# Designing a minibinder against a bacterial copper-binding protein

A tryptophan in a loop, with a proline and two methionines close by, marks the site addressed here on a copper-binding protein from Pseudomonadota. Past this nonpolar patch lie a tyrosine and a group of positively charged side chains. The binder is a 65-residue miniprotein. Every structure and outcome below comes from computer prediction, and none has been confirmed by experiment.

Target sequence, possibly one domain of the protein: MKKILWLGLIGFLSMGLTGASVAQEPPVSATGVVQQVKPEQQKVKIDHDPIPALGWPAMSMYFRVKDKTVLEGVSPGDKVRFEMKKDAKGLAITRIEKAAK

Starting binder: EPLSEEELRKAMAKIMDAIVDLVDKKGYSLDKQRIVKEKDGTTLYFELRRNGKPVFITVFLRKKQ

Folding the sequences together gives this model.
Amino acid sequence: MKKILWLGLIGFLSMGLTGASVAQEPPVSATGVVQQVKPEQQKVKIDHDPIPALGWPAMSMYFRVKDKTVLEGVSPGDKVRFEMKKDAKGLAITRIEKAAK
Amino acid sequence: EPLSEEELRKAMAKIMDAIVDLVDKKGYSLDKQRIVKEKDGTTLYFELRRNGKPVFITVFLRKKQ
């Protein structure tokens, strides 16, 4: 004895959503103060403000960057806004902009 | 009793840095991560992958009395 549910409705949706483009997450934006820049290791340490989209509290931690060019013109002490995306290895910063004070 | 905000921030940062090193230097990828606040502490969940095989790391952060 098993429950039989909703079998009468399945035929309408089985056309399938083709290649759902939702596999890629939107960029995550954050802010913080740059603490250390390591371009040859493609990393930057940022004392970042809370990031609610990720559930992260404020932390001073290293972030991977997409490539060294992301770090051009970035120096310790800079207040920045940055964007992150997930790549094949995980989360990485794709863009950093200096913020007005 | 939970960690203070400063203790939590520092511990989480060290754990995140270690995960970044695994990804950067040891051939891991990080598929998922999650932070859960609980009554007696915070738990960090990481789902990594190396050579196509999943690796799960769970870190319990709480203050021992």

The binder's first helix runs from target W56, P57, M59 and M61 toward target Y62, R64 and K43. Its first strand meets target K89 and K86, then reaches W56. Each step changes the parent, meaning the best design so far. Residues belong to the binder unless marked as the target's.

## The helix and strand against the target's sheet

Step 1 combines D17M and D24F on the helix with Q33Y on the strand. D17 lies against target Y62 and hydrogen-bonds to its backbone, D24 grazes target Q41, K43 and K89, and Q33 rests on target W56. The variant ranks far lower than the parent. It has no reliably predicted position on the target, so its contacts cannot be read, and the three changes cannot be judged separately.

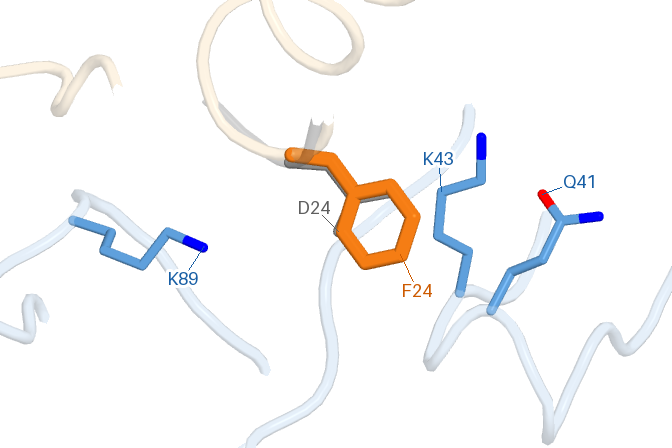
D24F overlaid on the parent's pose, with the old side chain in gray, the new one in orange, and target Q41, K43 and K89 in blue. Throughout, dashed lines are the polar contacts of just the one model drawn; the text goes by what most predictions agree on, which may be fewer bonds.

Step 2 makes D17L alone, replacing the aspartate that bonds to the backbone of target Y62. The modelled interface deteriorates sharply, and the binder's placement becomes uncertain. Leucine branches much as aspartate does, but its side chain cannot hydrogen-bond, which suggests that the polar contact matters.

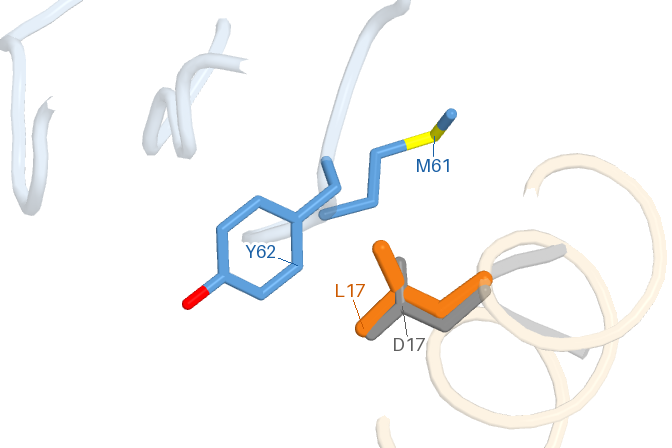
D17L overlaid on the parent's pose, beside target M61 and Y62.

Step 3 brings three helix changes, M12L, D17Y and D24Q. M12 sits against target P57 and M59, D17 engages target Y62, and D24 is at the fringe of the site. The combination underperforms badly in silico, with no dependable binding arrangement. Losing D17 may be enough to account for this, though the other changes could contribute.

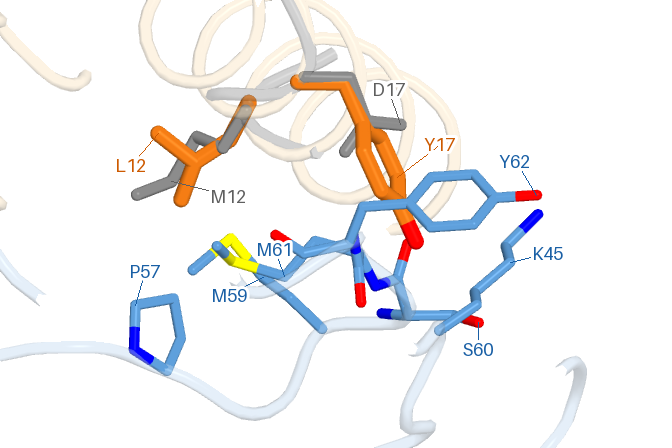
D17Y and M12L overlaid on the parent's pose, near target P57, M59, M61 and Y62.

Step 4 is A13D, one helical turn before D17, where alanine lightly brushes target M59, S60 and M61. The change is predicted to be severely damaging, and no trustworthy complex emerges. A charged group probably fits poorly in a close space beside methionines, where it would have to shed water.

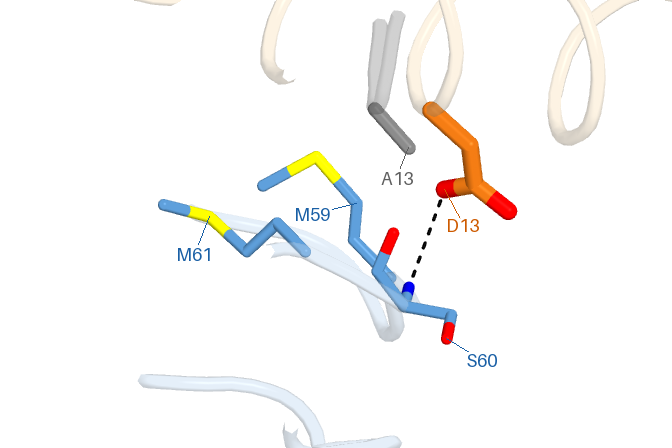
A13D beside target M59, S60 and M61.

Step 5 joins V23L and D24Q on the helix with D31N on the strand. V23 contacts target R64 and K89, D24 makes only glancing contact, and the backbone of D31 hydrogen-bonds to target K86. The modelled interaction gets much weaker, and the docking is unresolved. Removing two negative charges near target lysines could be costly, as could the larger leucine, but the step isolates neither.

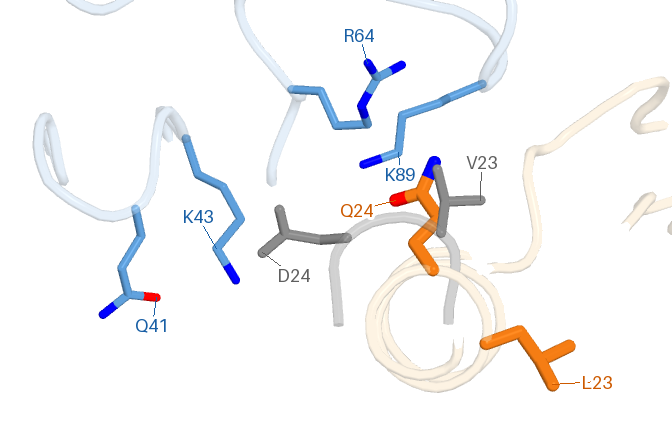
D24Q and V23L overlaid on the parent's pose, with target Q41, K43, R64 and K89.

Step 6 takes M12L alone, at the methionine lying against target P57 and M59. It ranks lower than the parent. Leucine touches the same residues, and R9 gains a salt bridge with target D47, so the contacts do not explain the decline. Perhaps the flexible, unbranched methionine follows this surface more closely.

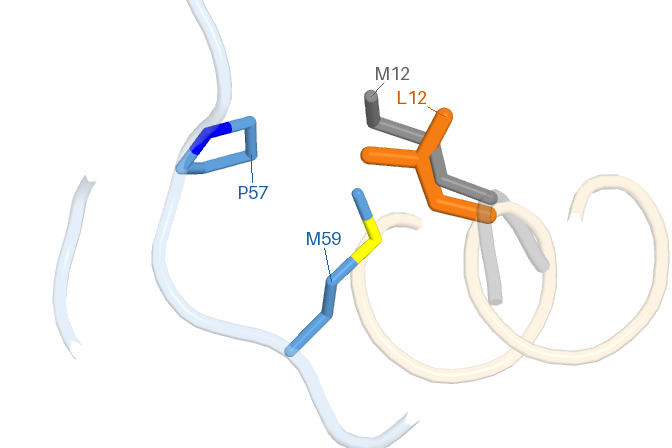
M12L against target P57 and M59.

Step 7, D17E, lengthens the side chain that bonds to target Y62 by one carbon while keeping its charge. The modelled interface deteriorates greatly, leaving no credible placement. Negative charge alone is evidently insufficient. Taken with D17L, this suggests a need for both hydrogen bonding and the reach of aspartate, since a backbone partner has little freedom to move.

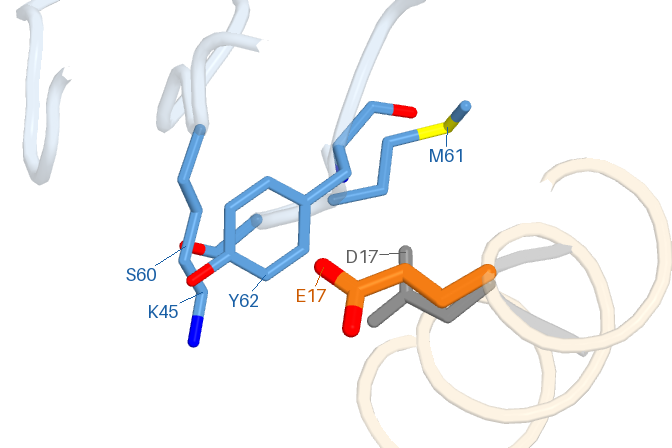
D17E overlaid on the parent's pose, near target K45, S60, M61 and Y62.

Step 8 combines D24R, at the helix's fringe position, with Q33F and I35V, which replace the strand residues resting on target W56. This variant ranks far lower, and the starting design remains the parent. The prediction gives no clear binding mode. Arginine may be repelled by nearby target lysines, or the reshaped strand may fit the tryptophan poorly.

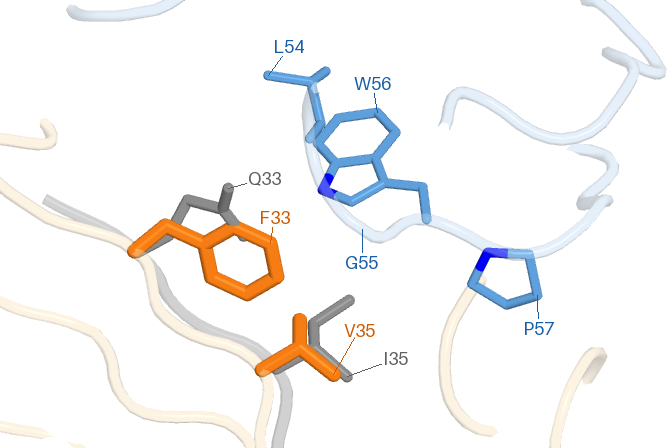
Q33F and I35V overlaid on the parent's pose, beside target L54, G55, W56 and P57.

## The start of the helix and the strand beside target K89

Step 9 makes E6K, reversing the charge of an early helix residue that has no consistent contact with the target. The variant outperforms the parent in silico, and E6K is carried forward. K6 makes no lasting contact either, and Q33 eases away from target W56. These contacts do not account for the gain; an effect on the helix itself or on longer-range electrostatics is possible.

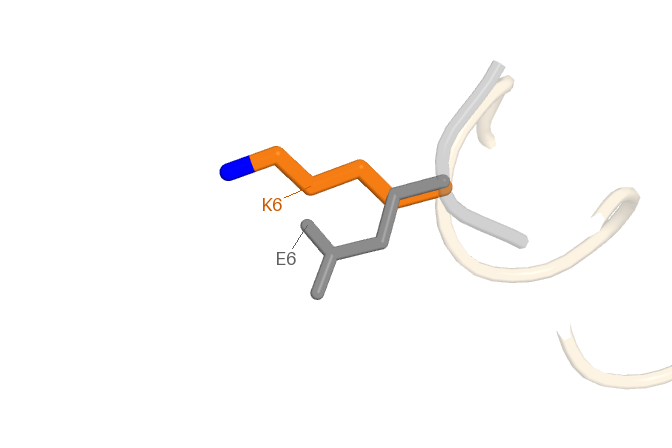
E6K, with no target residue close enough to be drawn.

Step 10 combines A13K, S29G and D31A. In this parent, A13 rests on target M59, S29 lies against target K89, and the backbone of D31 bonds to target K86. The modelled interaction gets weaker. The binder adopts a different pose, in which K13 still meets target M59 but neither G29 nor A31 keeps a regular contact. A bulkier residue on the helix or a loosened strand could each encourage that rearrangement.

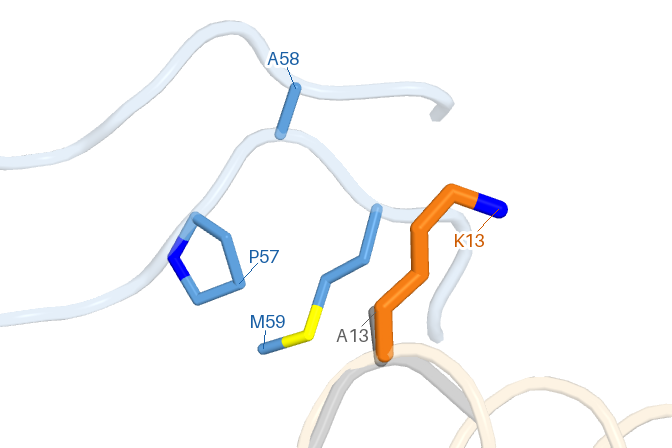
A13K near target P57, A58 and M59, with the parent overlaid on the new pose.

Step 11 is L30V, at a strand residue whose backbone hydrogen-bonds to the backbone of target K89. The modelled interface improves, and L30V joins E6K in the parent. V30 keeps the same bond and adds no new contact. Valine branches at its first side-chain carbon and favors extended conformations, so it may help hold the strand in the shape this pairing needs.

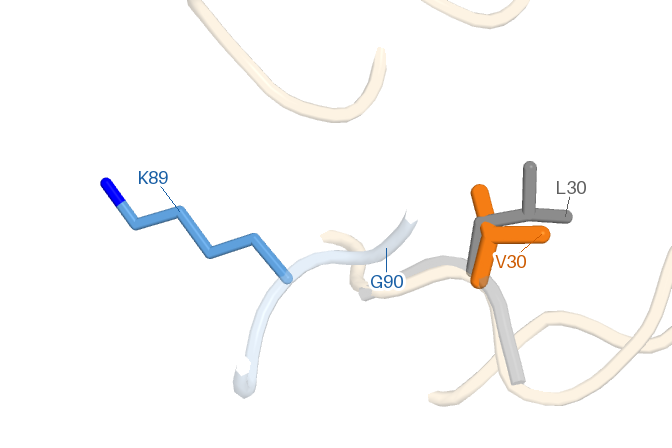
L30V beside target K89 and G90, with the parent overlaid on the new pose.

## The surface from target W56 to Y62

Step 12 introduces M12W, M16F and R62W. M12 covers target P57 and M59, M16 nestles among target W56, M59 and M61, and R62, on the binder's third strand, has no stable target contact. Together they are predicted to be highly damaging. W12 and F16 keep the same partners and W62 gains none, so the cause is not apparent from the contacts. Rigid rings may fit less well than methionines, or R62W may disturb the binder's fold.

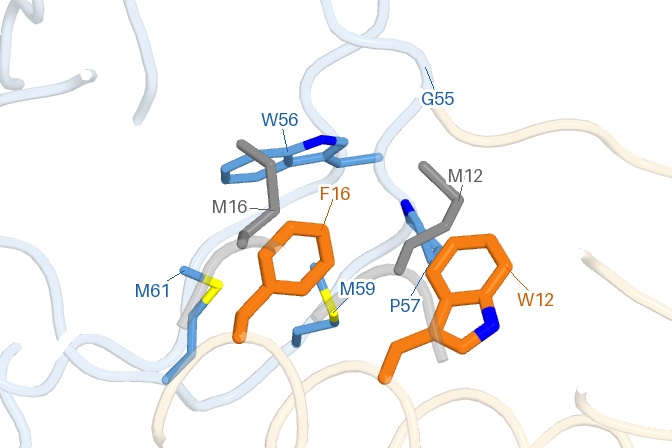
M16F and M12W against target G55, W56, P57, M59 and M61.

Step 13 makes I35K, where the strand's isoleucine leans on target W56. The variant underperforms in silico. K35 instead touches target G55 and hydrogen-bonds to its backbone, while R9 gains contact with target P57 and M16 loses target M59. The new bond apparently does not repay the lost nonpolar packing.

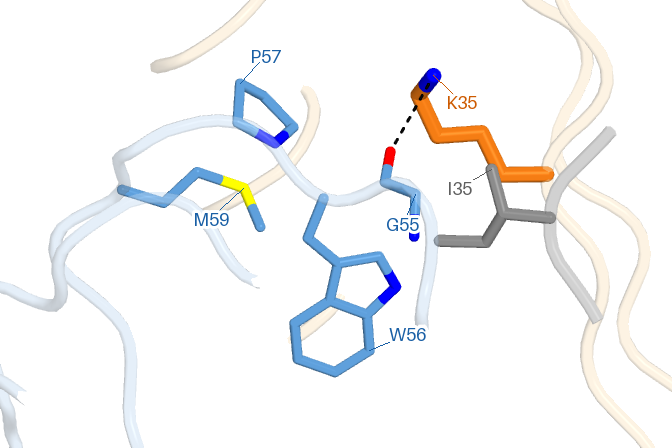
I35K near target G55, W56, P57 and M59.

Step 14 is D17I. The aspartate now lies against both target M61 and Y62, and still bonds to the latter's backbone. The design ranks far below the parent and cannot be placed with confidence. Even with a methionine next door, a nonpolar side chain seems unable to stand in for that hydrogen bond.

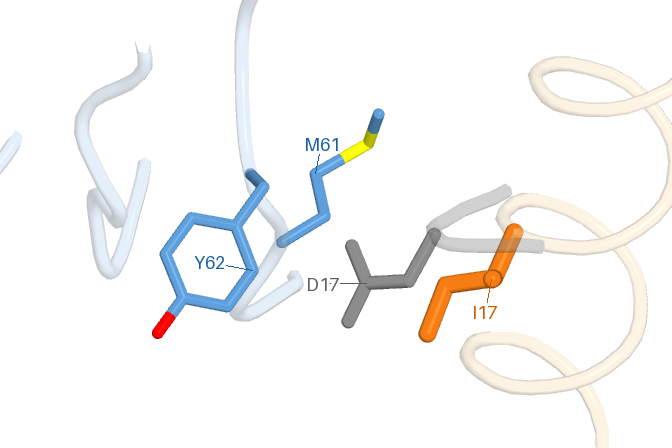
D17I beside target M61 and Y62.

Step 15, A13L, enlarges the helix residue resting on target M59. The modelled interaction becomes far weaker, with no settled docking arrangement. Since both aspartate and leucine fare badly here as single changes, size is a likelier common cause than charge. The helix probably passes too near the target to accept either without moving.

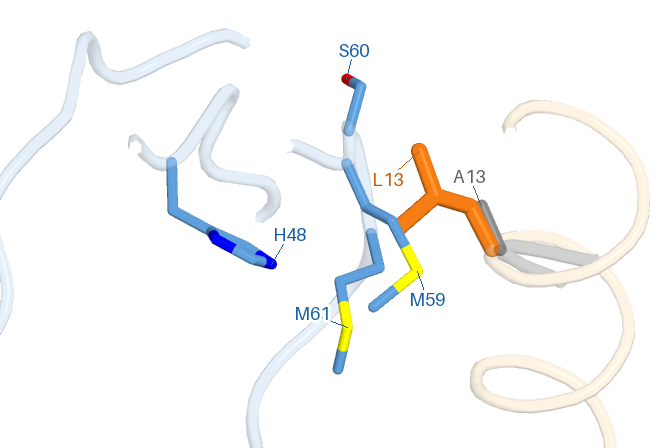
A13L overlaid on the parent's pose, near target H48, M59, S60 and M61.

## Along the binder's first strand

Step 16 makes K32I, replacing a lysine that only skims target K86. The modelled interface deteriorates steeply. I32 has no persistent target contact, but losing so faint a touch hardly explains so large an effect. The lysine may matter to the binder's own structure or surface polarity.

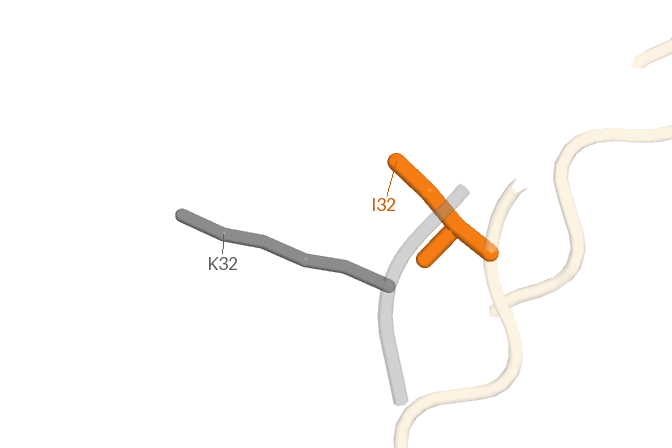
K32I, with no target residue near enough to appear.

Step 17 is S29I, at the serine lying against target K89. This change is predicted to be damaging. I29 keeps that contact and R9 picks up target A58, leaving no obvious loss to blame. A small polar residue may simply suit the surroundings of the target lysine better.

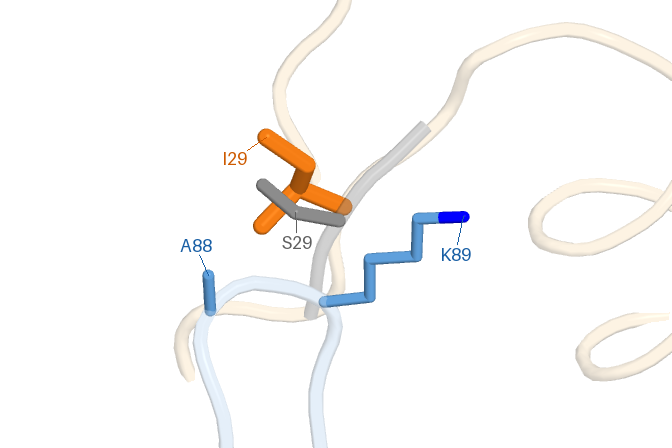
S29I beside target A88 and K89.

Step 18, Q33A, shortens a glutamine that in this parent only grazes target W56 and L91. It underperforms by a wide margin in silico. A33 still brushes target W56, but the binder shifts: M12 loses its packing against target M59, and D17 its packing against target Y62. The glutamine may act as a spacer that helps position the helix, which would make it more important than its own light contacts imply.

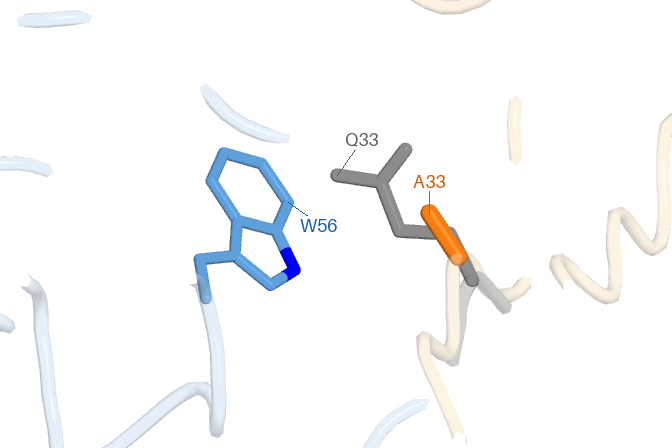
Q33A near target W56, with the parent overlaid on the new pose.

## The helix face from target M59 to R64

Step 19 combines R9V, A13G and V20L along one face of the helix. R9 lightly touches target P57, A58 and M59, A13 rests on target M59, and V20 just reaches target Y62 and R64. The set is predicted to be advantageous and becomes the parent. V9 now sits against target M59 and L20 against target Y62 and R64, while G13 only skims target M59, S60 and M61. Meanwhile M12 loses target M59, and V23 loses target R64. Glycine may leave room for the helix to settle while the nonpolar residues on either side make fuller contact, but no single change can be credited.

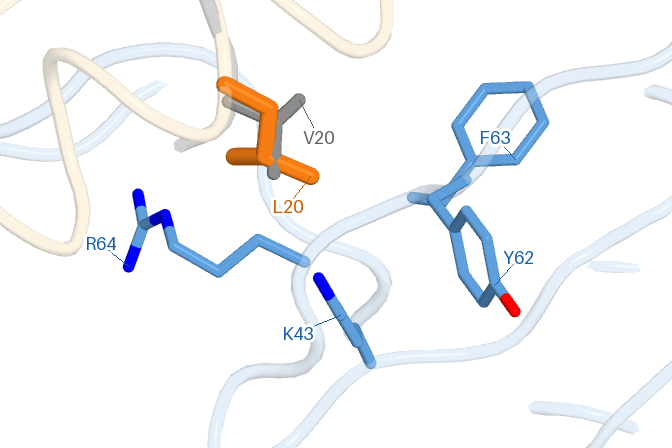
V20L among target K43, Y62, F63 and R64.

## The interface as a whole

The best design overall carries E6K, R9V, A13G, V20L and L30V. It ranks far higher than the starting binder, and its interface is predicted with confidence.

Final binder: EPLSEKELVKAMGKIMDAILDLVDKKGYSVDKQRIVKEKDGTTLYFELRRNGKPVFITVFLRKKQ

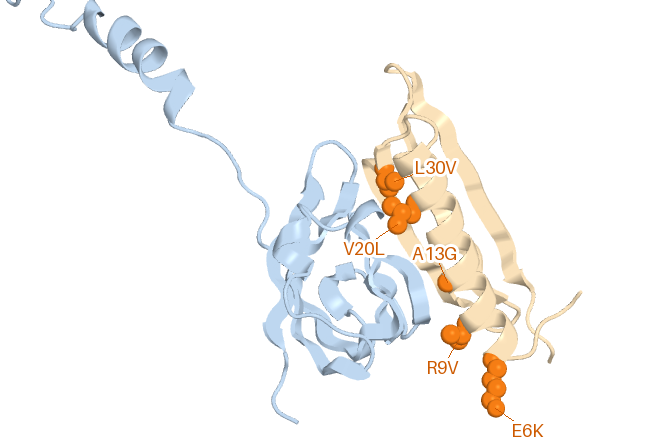
The final complex, with the target in pale blue, the binder in pale orange, and side chains that differ from the start as orange spheres.

The predictions favor a helix that combines one precise polar anchor with well-fitted nonpolar side chains. The anchor is D17, hydrogen-bonded to the backbone of target Y62; every variant that replaces it, even with glutamate, ranks far lower. Methionine is favored over leucine at position 12, against target P57, and M16 spans target W56, M59 and M61, though it is never changed alone. Position 13 does best small, as alanine or glycine. Valine at 9 against target M59 and leucine at 20 against target Y62 and R64 are favored as a set with G13. Farther along, D21 forms a salt bridge with target K43, which no step tests, and V23 meets target K89.

On the strand, the predictions favor serine at 29 and valine at 30 beside target K89, with backbone hydrogen bonds from V30 to that lysine and from D31 to target K86. They also favor keeping Q33 and a nonpolar I35 against target W56. Lysines at 6 and 32 are preferred for reasons the contacts leave open. The changes they argue against are replacing D17, enlarging position 13, trimming Q33 to alanine, putting lysine at 35, and putting isoleucine at 29 or 32.